User: A glutamate on one of the target's helices meets both CDR1 and CDR2 of this nanobody. The target is a BlaI/MecI/CopY family transcriptional regulator from Bacteroidota, possibly a single domain of it.

Target sequence: MKGLTAKEEEIMGFFWEKGPLFVKEMLAFYEEPRPHFNTLSTIVRGLEEKGFLAHKTYGNTYQYYAVVNRDDFSKGTLKKVISKYFNNSYLSAVSSLVKEEDISLDDLKQLIAEVEKGTK

Starting nanobody: QVQLQESGGGLVQAGGSLRLSCAASGSISGIVAEGWYRQAPGKQRELLASIALSGFKEYADSVKDRFTISRDNAKNTVYLQINSLKPEDTAVYYCNSKNVDEDDYLEDYWGQGTQVTVSS

Predicted starting complex, target first:
Amino acid sequence: MKGLTAKEEEIMGFFWEKGPLFVKEMLAFYEEPRPHFNTLSTIVRGLEEKGFLAHKTYGNTYQYYAVVNRDDFSKGTLKKVISKYFNNSYLSAVSSLVKEEDISLDDLKQLIAEVEKGTK
Amino acid sequence: QVQLQESGGGLVQAGGSLRLSCAASGSISGIVAEGWYRQAPGKQRELLASIALSGFKEYADSVKDRFTISRDNAKNTVYLQINSLKPEDTAVYYCNSKNVDEDDYLEDYWGQGTQVTVSS
């Protein structure tokens, strides 16, 4: 999954929080100085080209919506961190969190149970 | 240009309800968001509720369990139902409309306000 710029992530956040949007109504989410409409439109079309957004046609304009949800984006980001800093070892990453006490042993046991129950 | 006319204010006992209306006229095709604000004497104007072109609604935490915004697109009218009124809700209530013009600039339009007075 391709990485996003900070501006692209901000815009994806609007879609994850607010649902489908027209680009022109996104101007109202900014205080001065606002990005120009054409700037927002270009970023949104780029996000669609990257596979993060799609659109529905309403007359001569588009309403965009997210096709990569926040959870899927978060998983992709996590995979990049594990690949880059943990040599693709998911167990090393989890072990680090357990050693740091960010994950308790009881929490890990509960996670294993959830995974076994929900395996599809 | 957008003209906004509020109505529905008045004197009401604590615990009562009012429905405020905001009729929009003029160049309304560019409206991308509508909202309700209030201003009590000696206080700053505060946002209470907004509704976006795509239908997304937002509420201030102080009122989200008592106030409801809605829109009737056929009448170009936005409503604010204000329930369980308290003396501290006494204020002038203003309708706001955000419009994107032909040059893609965002403009704010305001009504003249309607007084809500809540007696103990």

How do they fit together?

Expert: That glutamate is Glu25, numbering sequentially along each chain rather than by an antibody scheme. The binder's Val32, Leu53 and Ser54 gather around it, while CDR3 lies against target Leu27, Ala28, Arg34 and Phe37. All structures and binding outcomes here are computed, not measured.

User: What happens with binder Phe56 to Tyr, Asp104 to Tyr and Glu107 to Tyr together?

Expert: The modelled interface improves. In CDR2, Tyr56 rests on target Lys18 as the phenylalanine did. In CDR3, Asp104 touched target Phe37, whereas Tyr104 also reaches Leu27; position 107 has no stable contact either way. A ring plausibly suits that hydrophobic patch better than a carboxylate, but no substitution is isolated. All three carry forward.

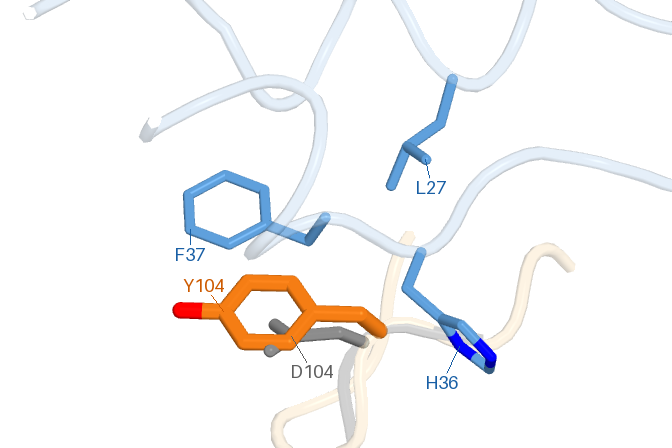
Asp104 to Tyr near target Leu27, His36 and Phe37, with the old side chain gray, the new one orange and target residues blue. These views use one predicted model apiece and draw its polar contacts as dashes; the discussion ignores those that don't recur across predictions.

User: And Ala52 to Leu in CDR2?

Expert: It is predicted to strengthen binding, and is kept. Alanine only grazed target Glu25, while leucine reaches Phe29, probably burying more nonpolar surface.

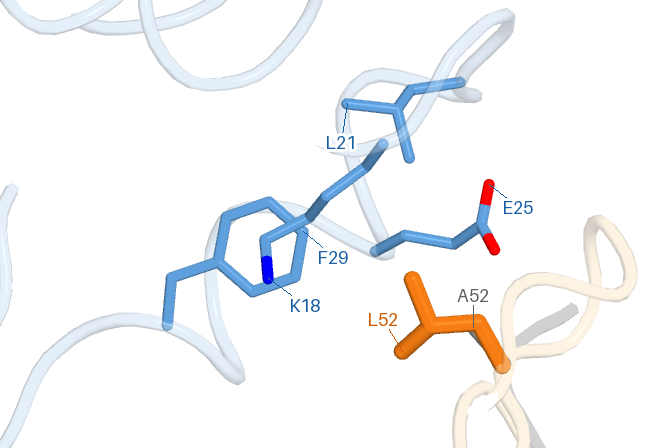
Ala52 to Leu near target Lys18, Leu21, Glu25 and Phe29.

User: What about Glu34 to Arg in CDR1?

Expert: It scores about level with the best design so far, so Glu34 stays. Neither side chain holds a contact with the target.

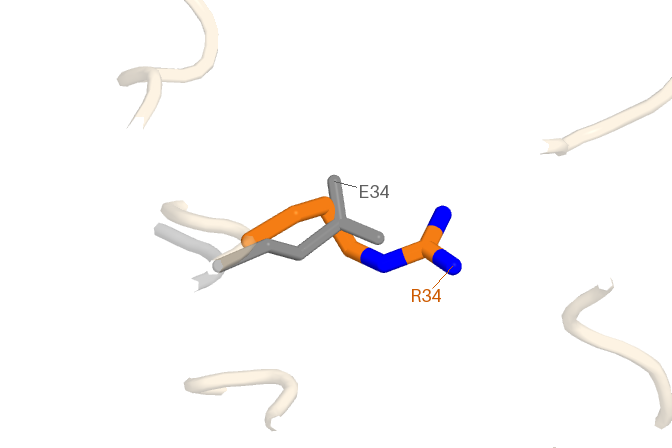
Glu34 to Arg, with no target residue close enough to draw.

User: Val32 to Tyr, also in CDR1?

Expert: The modelled interface deteriorates sharply. Valine fits against target Lys24 and Glu25; with tyrosine, no reliable binding arrangement emerges. The ring may be too bulky for that space.

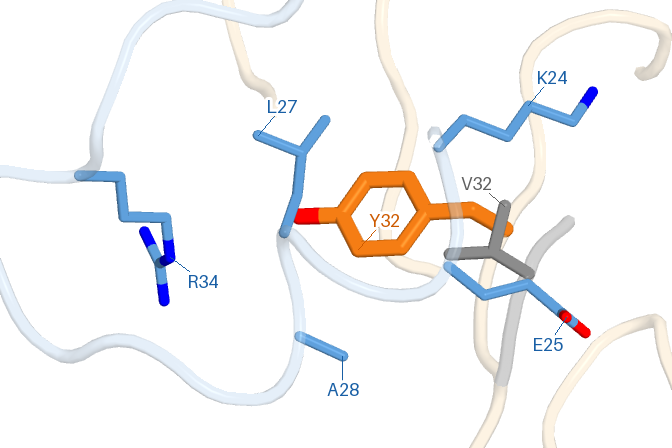
Val32 to Tyr near target Lys24, Glu25, Leu27 and Ala28.

User: How does Glu58 to Lys fare in CDR2?

Expert: The predicted effect is neutral, and Glu58 remains. Glutamate forms a salt bridge with target Lys18 but sits near the like-charged Glu17. Lysine engages neither, so the lost attraction and relieved repulsion may cancel.

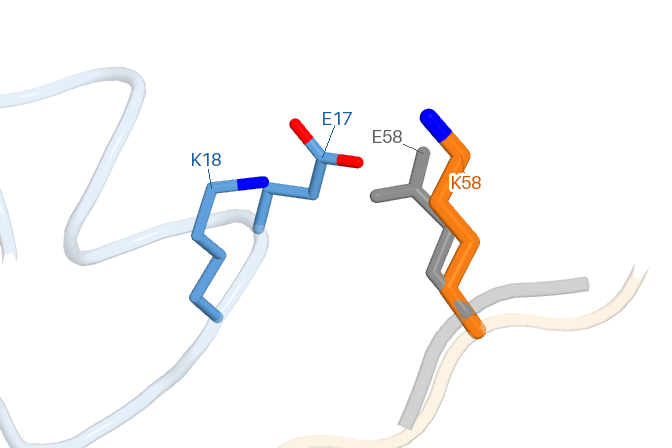
Glu58 to Lys near target Glu17 and Lys18.

User: And Asp103 to Arg in CDR3?

Expert: This scores above the best design so far and replaces it. Neither residue has a lasting target contact, so the contacts do not explain the gain.

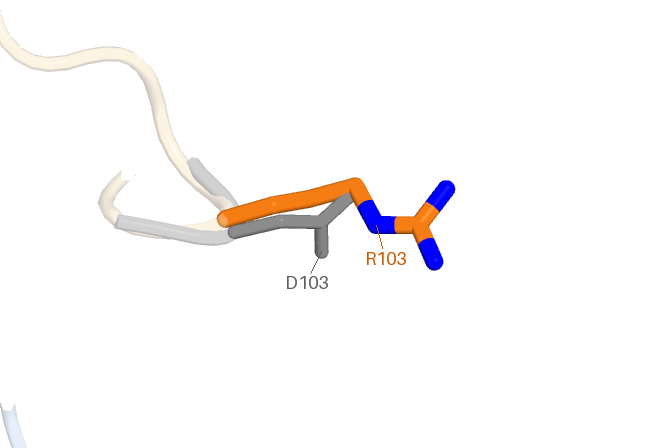
Asp103 to Arg, with no target residue close enough to draw.

User: What does Ser54 to Asp do in CDR2?

Expert: It is predicted to weaken binding greatly. Serine hydrogen-bonds to target Glu25, Gln63 and the backbone of Pro20, and its own backbone also bonds to Glu25. The aspartate design cannot be placed with confidence. It presumably suffers from losing the hydroxyl donor and bringing negative charge beside Glu25.

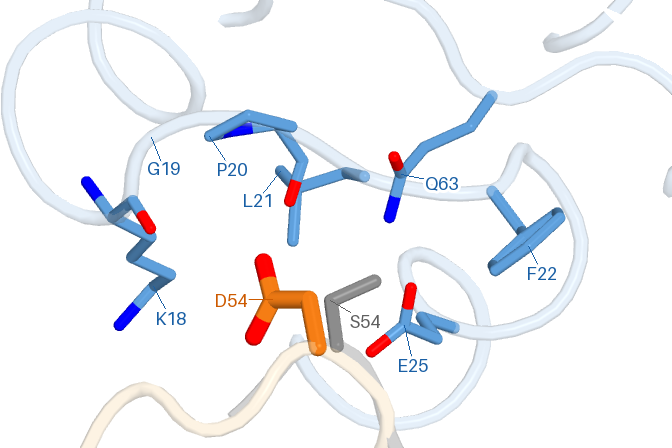
Ser54 to Asp near target Pro20, Glu25 and Gln63.

User: Suppose Ser54 to Gly comes with Tyr56 to Arg and Tyr104 to Arg?

Expert: That design is far less likely to bind, by the model, and has no dependable pose. It gives up the serine hydroxyl and both rings. In the best design so far, Tyr104 lies on target Phe37, while Tyr56 lies against Glu17 and Lys18 and now hydrogen-bonds to Glu17. Any of these losses could contribute.

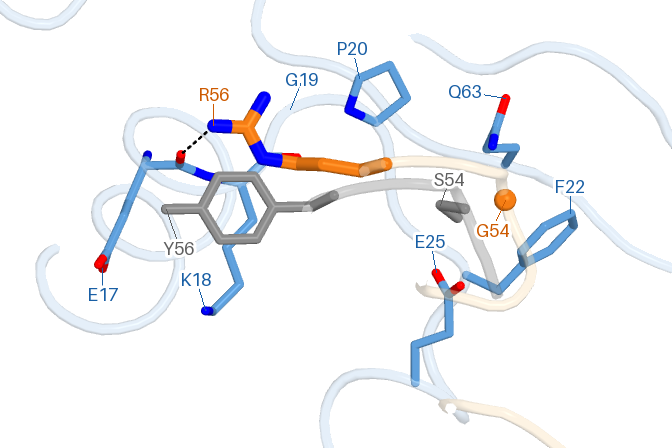
Ser54 to Gly and Tyr56 to Arg near target Glu17, Lys18, Pro20 and Glu25.

User: Ser29 to Ala in CDR1?

Expert: The modelled interface is essentially unchanged, so Ser29 stays. Both residues merely brush target Lys24, suggesting the hydroxyl adds little.

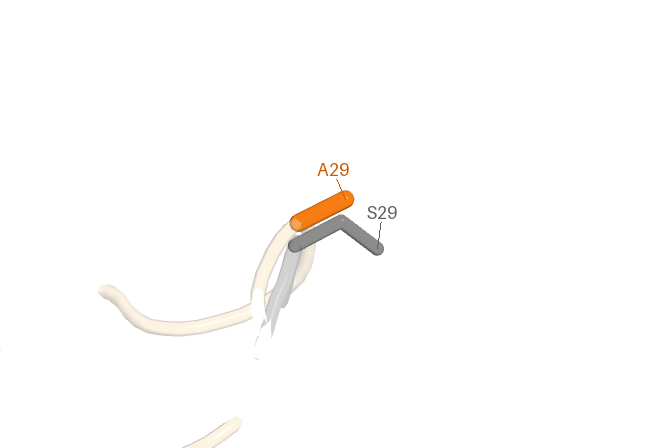
Ser29 to Ala, with no target residue close enough to draw.

User: What about Val32 to Tyr, Leu53 to Asp and Ser54 to Gln together?

Expert: The predicted effect is strongly negative, with no trustworthy pose. All three original residues meet target Glu25, and Leu53 also covers Phe22. Aspartate could repel Glu25 and glutamine could crowd it, but Tyr32 alone already causes a large drop, so their shares are unknown.

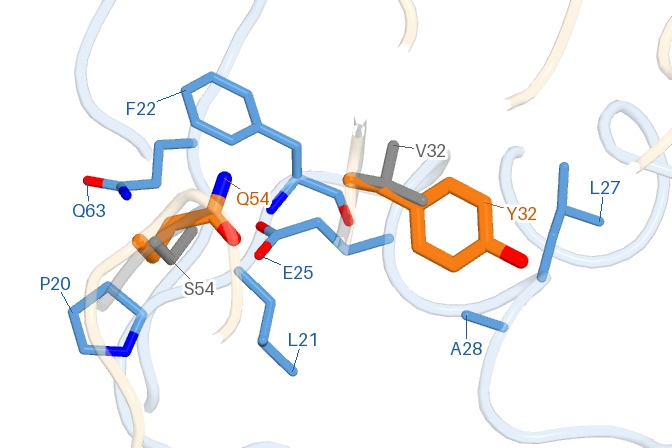
Val32 to Tyr and Ser54 to Gln near target Pro20, Phe22, Glu25 and Gln63.

User: And Leu52 to Gly, Tyr104 to Asn and Leu106 to Ser?

Expert: This scores far below the best design so far, and the model finds no convincing placement. Leu52 sat on target Phe29, Tyr104 on Phe37, and Leu106 on Ala28 and Arg34. Smaller or polar replacements probably strip away hydrophobic packing, though their effects cannot be separated.

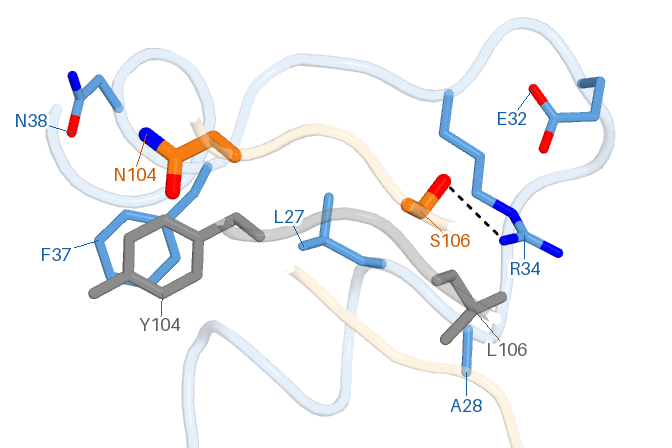
Tyr104 to Asn and Leu106 to Ser near target Ala28, Arg34 and Phe37.

User: What if Tyr56 goes back to Phe?

Expert: The design is about as likely to bind, by the model, and Tyr56 is retained. Phenylalanine loses the hydrogen bond to target Glu17 but still rests against Glu17 and Lys18, so the hydroxyl seems dispensable.

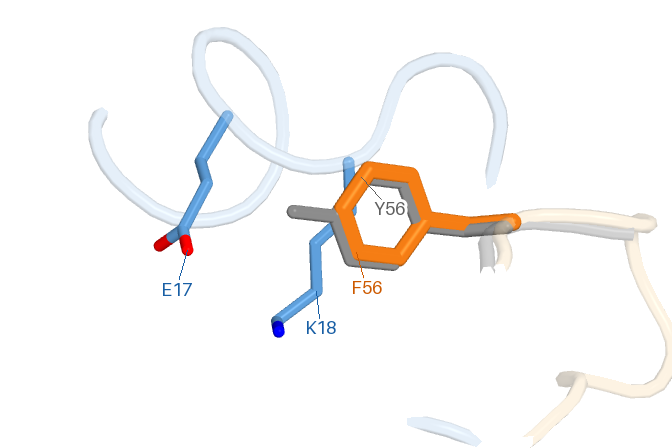
Tyr56 to Phe near target Glu17 and Lys18.

User: And Tyr56 to Met?

Expert: The modelled interface deteriorates greatly. Methionine keeps target Lys18 but loses Glu17. Elsewhere, binder Ser54 loses its bond to target Gln63, although binder Leu106 gains contact with target Leu27. Since phenylalanine is tolerated, a flat, rigid ring may be what steadies CDR2.

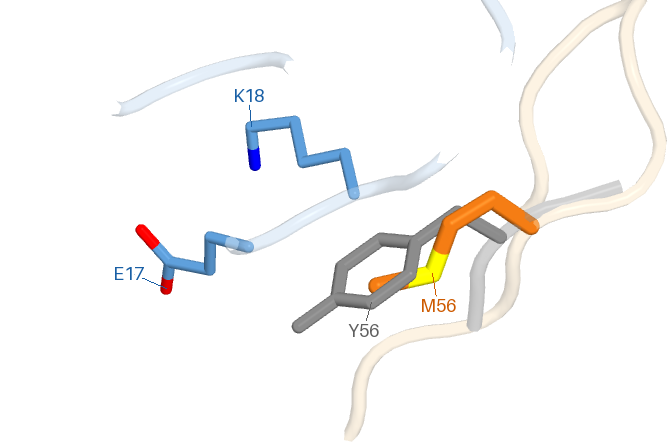
Tyr56 to Met near target Glu17 and Lys18.

User: How about Val100 to Phe in CDR3?

Expert: It is predicted to weaken binding substantially. Valine touches target Leu27, while phenylalanine adds Lys24 and Phe37. Binder Tyr104 and Leu106 pick up target His36 and Leu27 respectively, but binder Lys98 comes near the like-charged target Arg34. The ring may push the loop into a poorer fit despite the added contacts.

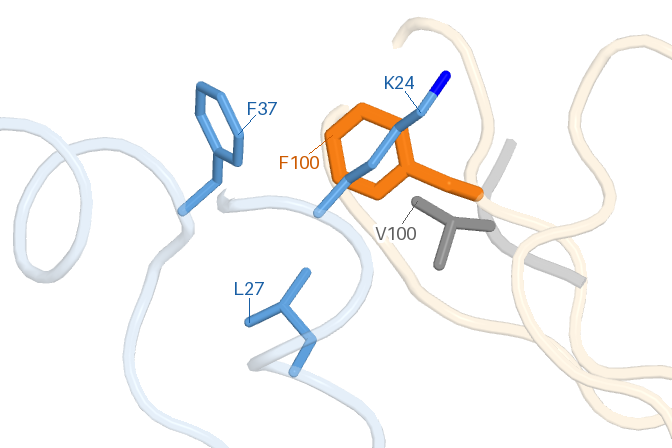
Val100 to Phe near target Lys24, Leu27 and Phe37.

User: Val32 to Thr, Tyr56 to Gly and Leu106 to Asn together?

Expert: The predicted effect is heavily negative, leaving the pose uncertain. The design removes the ring beside target Glu17 and Lys18, and puts polar groups where nonpolar ones met target Lys24, Glu25, Ala28 and Arg34. No single substitution can be blamed.

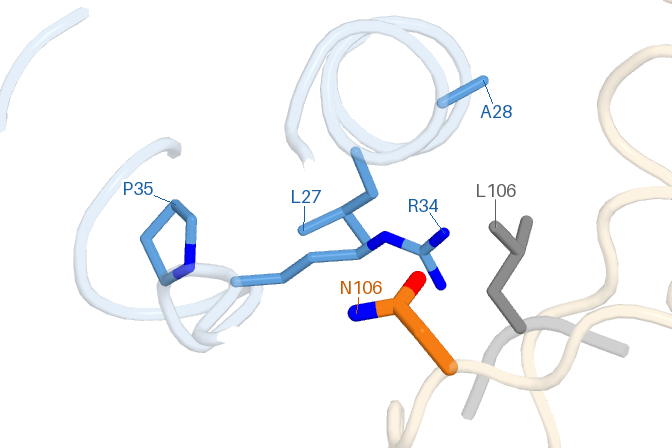
Leu106 to Asn near target Leu27, Ala28 and Arg34.

User: What does Leu53 to Thr do in CDR2?

Expert: It scores below the best design so far. Threonine hydrogen-bonds to target Glu25 but loses leucine's packing on Phe22 and Glu25. Binder Ser54 also loses its bonds to target Pro20 and Gln63, while binder Leu106 gains target Leu27. Leucine's bulk may help seat the neighboring serine.

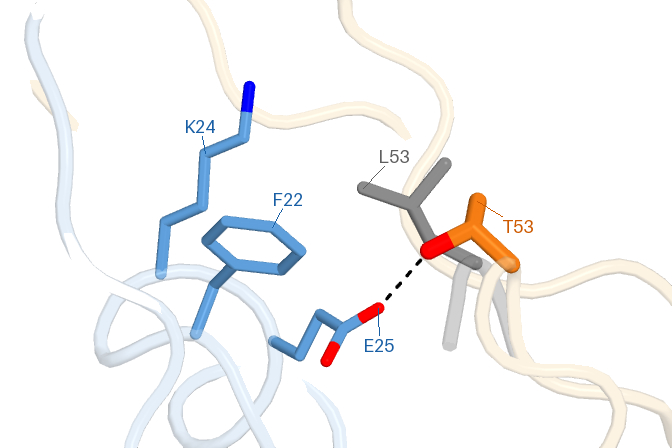
Leu53 to Thr near target Phe22, Lys24 and Glu25.

User: And Val32 to Asn?

Expert: The design is much less likely to bind, by the model, and settles into no reliable pose. Asparagine is near valine's size but polar, so it may sit poorly against the carbon portions of target Lys24 and Glu25. Taken with the tyrosine result, this suggests the position needs to be both compact and nonpolar.

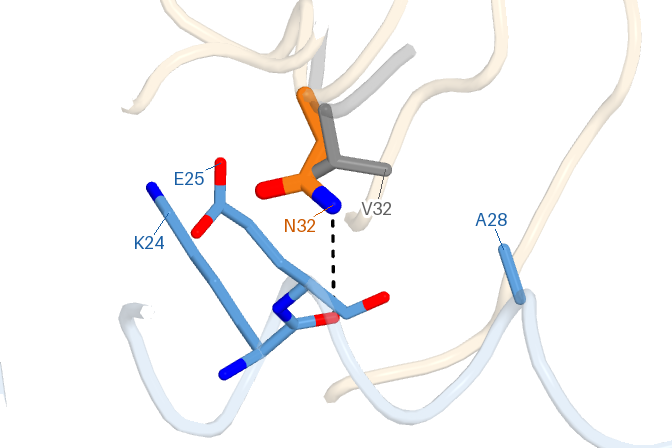
Val32 to Asn near target Lys24, Glu25 and Ala28.

User: Which design is best overall?

Expert: The one carrying Ala52 to Leu, Phe56 to Tyr, Asp103 to Arg, Asp104 to Tyr and Glu107 to Tyr. It scores far above the start, though its predicted interface is only moderately confident.

Final nanobody: QVQLQESGGGLVQAGGSLRLSCAASGSISGIVAEGWYRQAPGKQRELLASILLSGYKEYADSVKDRFTISRDNAKNTVYLQINSLKPEDTAVYYCNSKNVDERYYLYDYWGQGTQVTVSS

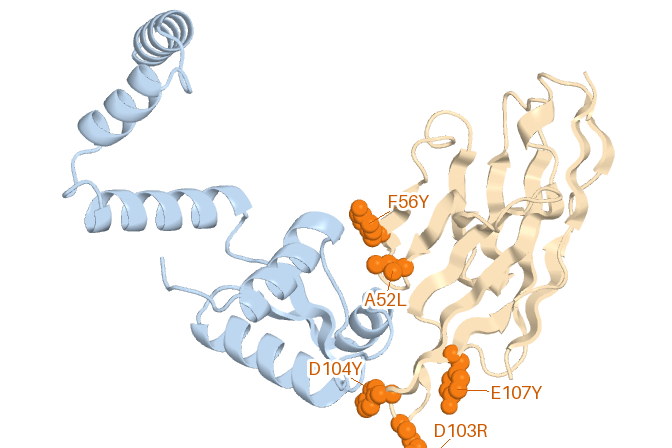
The final complex, with the target pale blue, the binder pale orange and side chains that differ from the start as orange spheres.

User: So what does this target want from a binder?

Expert: The predictions favor a close fit around target Glu25: a compact nonpolar residue at binder position 32, leucine at 53 covering target Phe22, and serine at 54 bonding to target Pro20, Glu25 and Gln63. They also favor leucine at 52 reaching target Phe29, and an aromatic ring at 56 against target Glu17 and Lys18.

In CDR3, they prefer valine to phenylalanine at 100, beside target Leu27. Tyr104 on target Phe37 and Leu106 on target Ala28 and Arg34 complete the interface, though neither is tested alone. Arg103 helps for reasons the contacts do not reveal.

The predictions argue against extra bulk at binder positions 32 and 100, polar replacements at 32 and 53, negative charge at 54, and losing the ring at 56.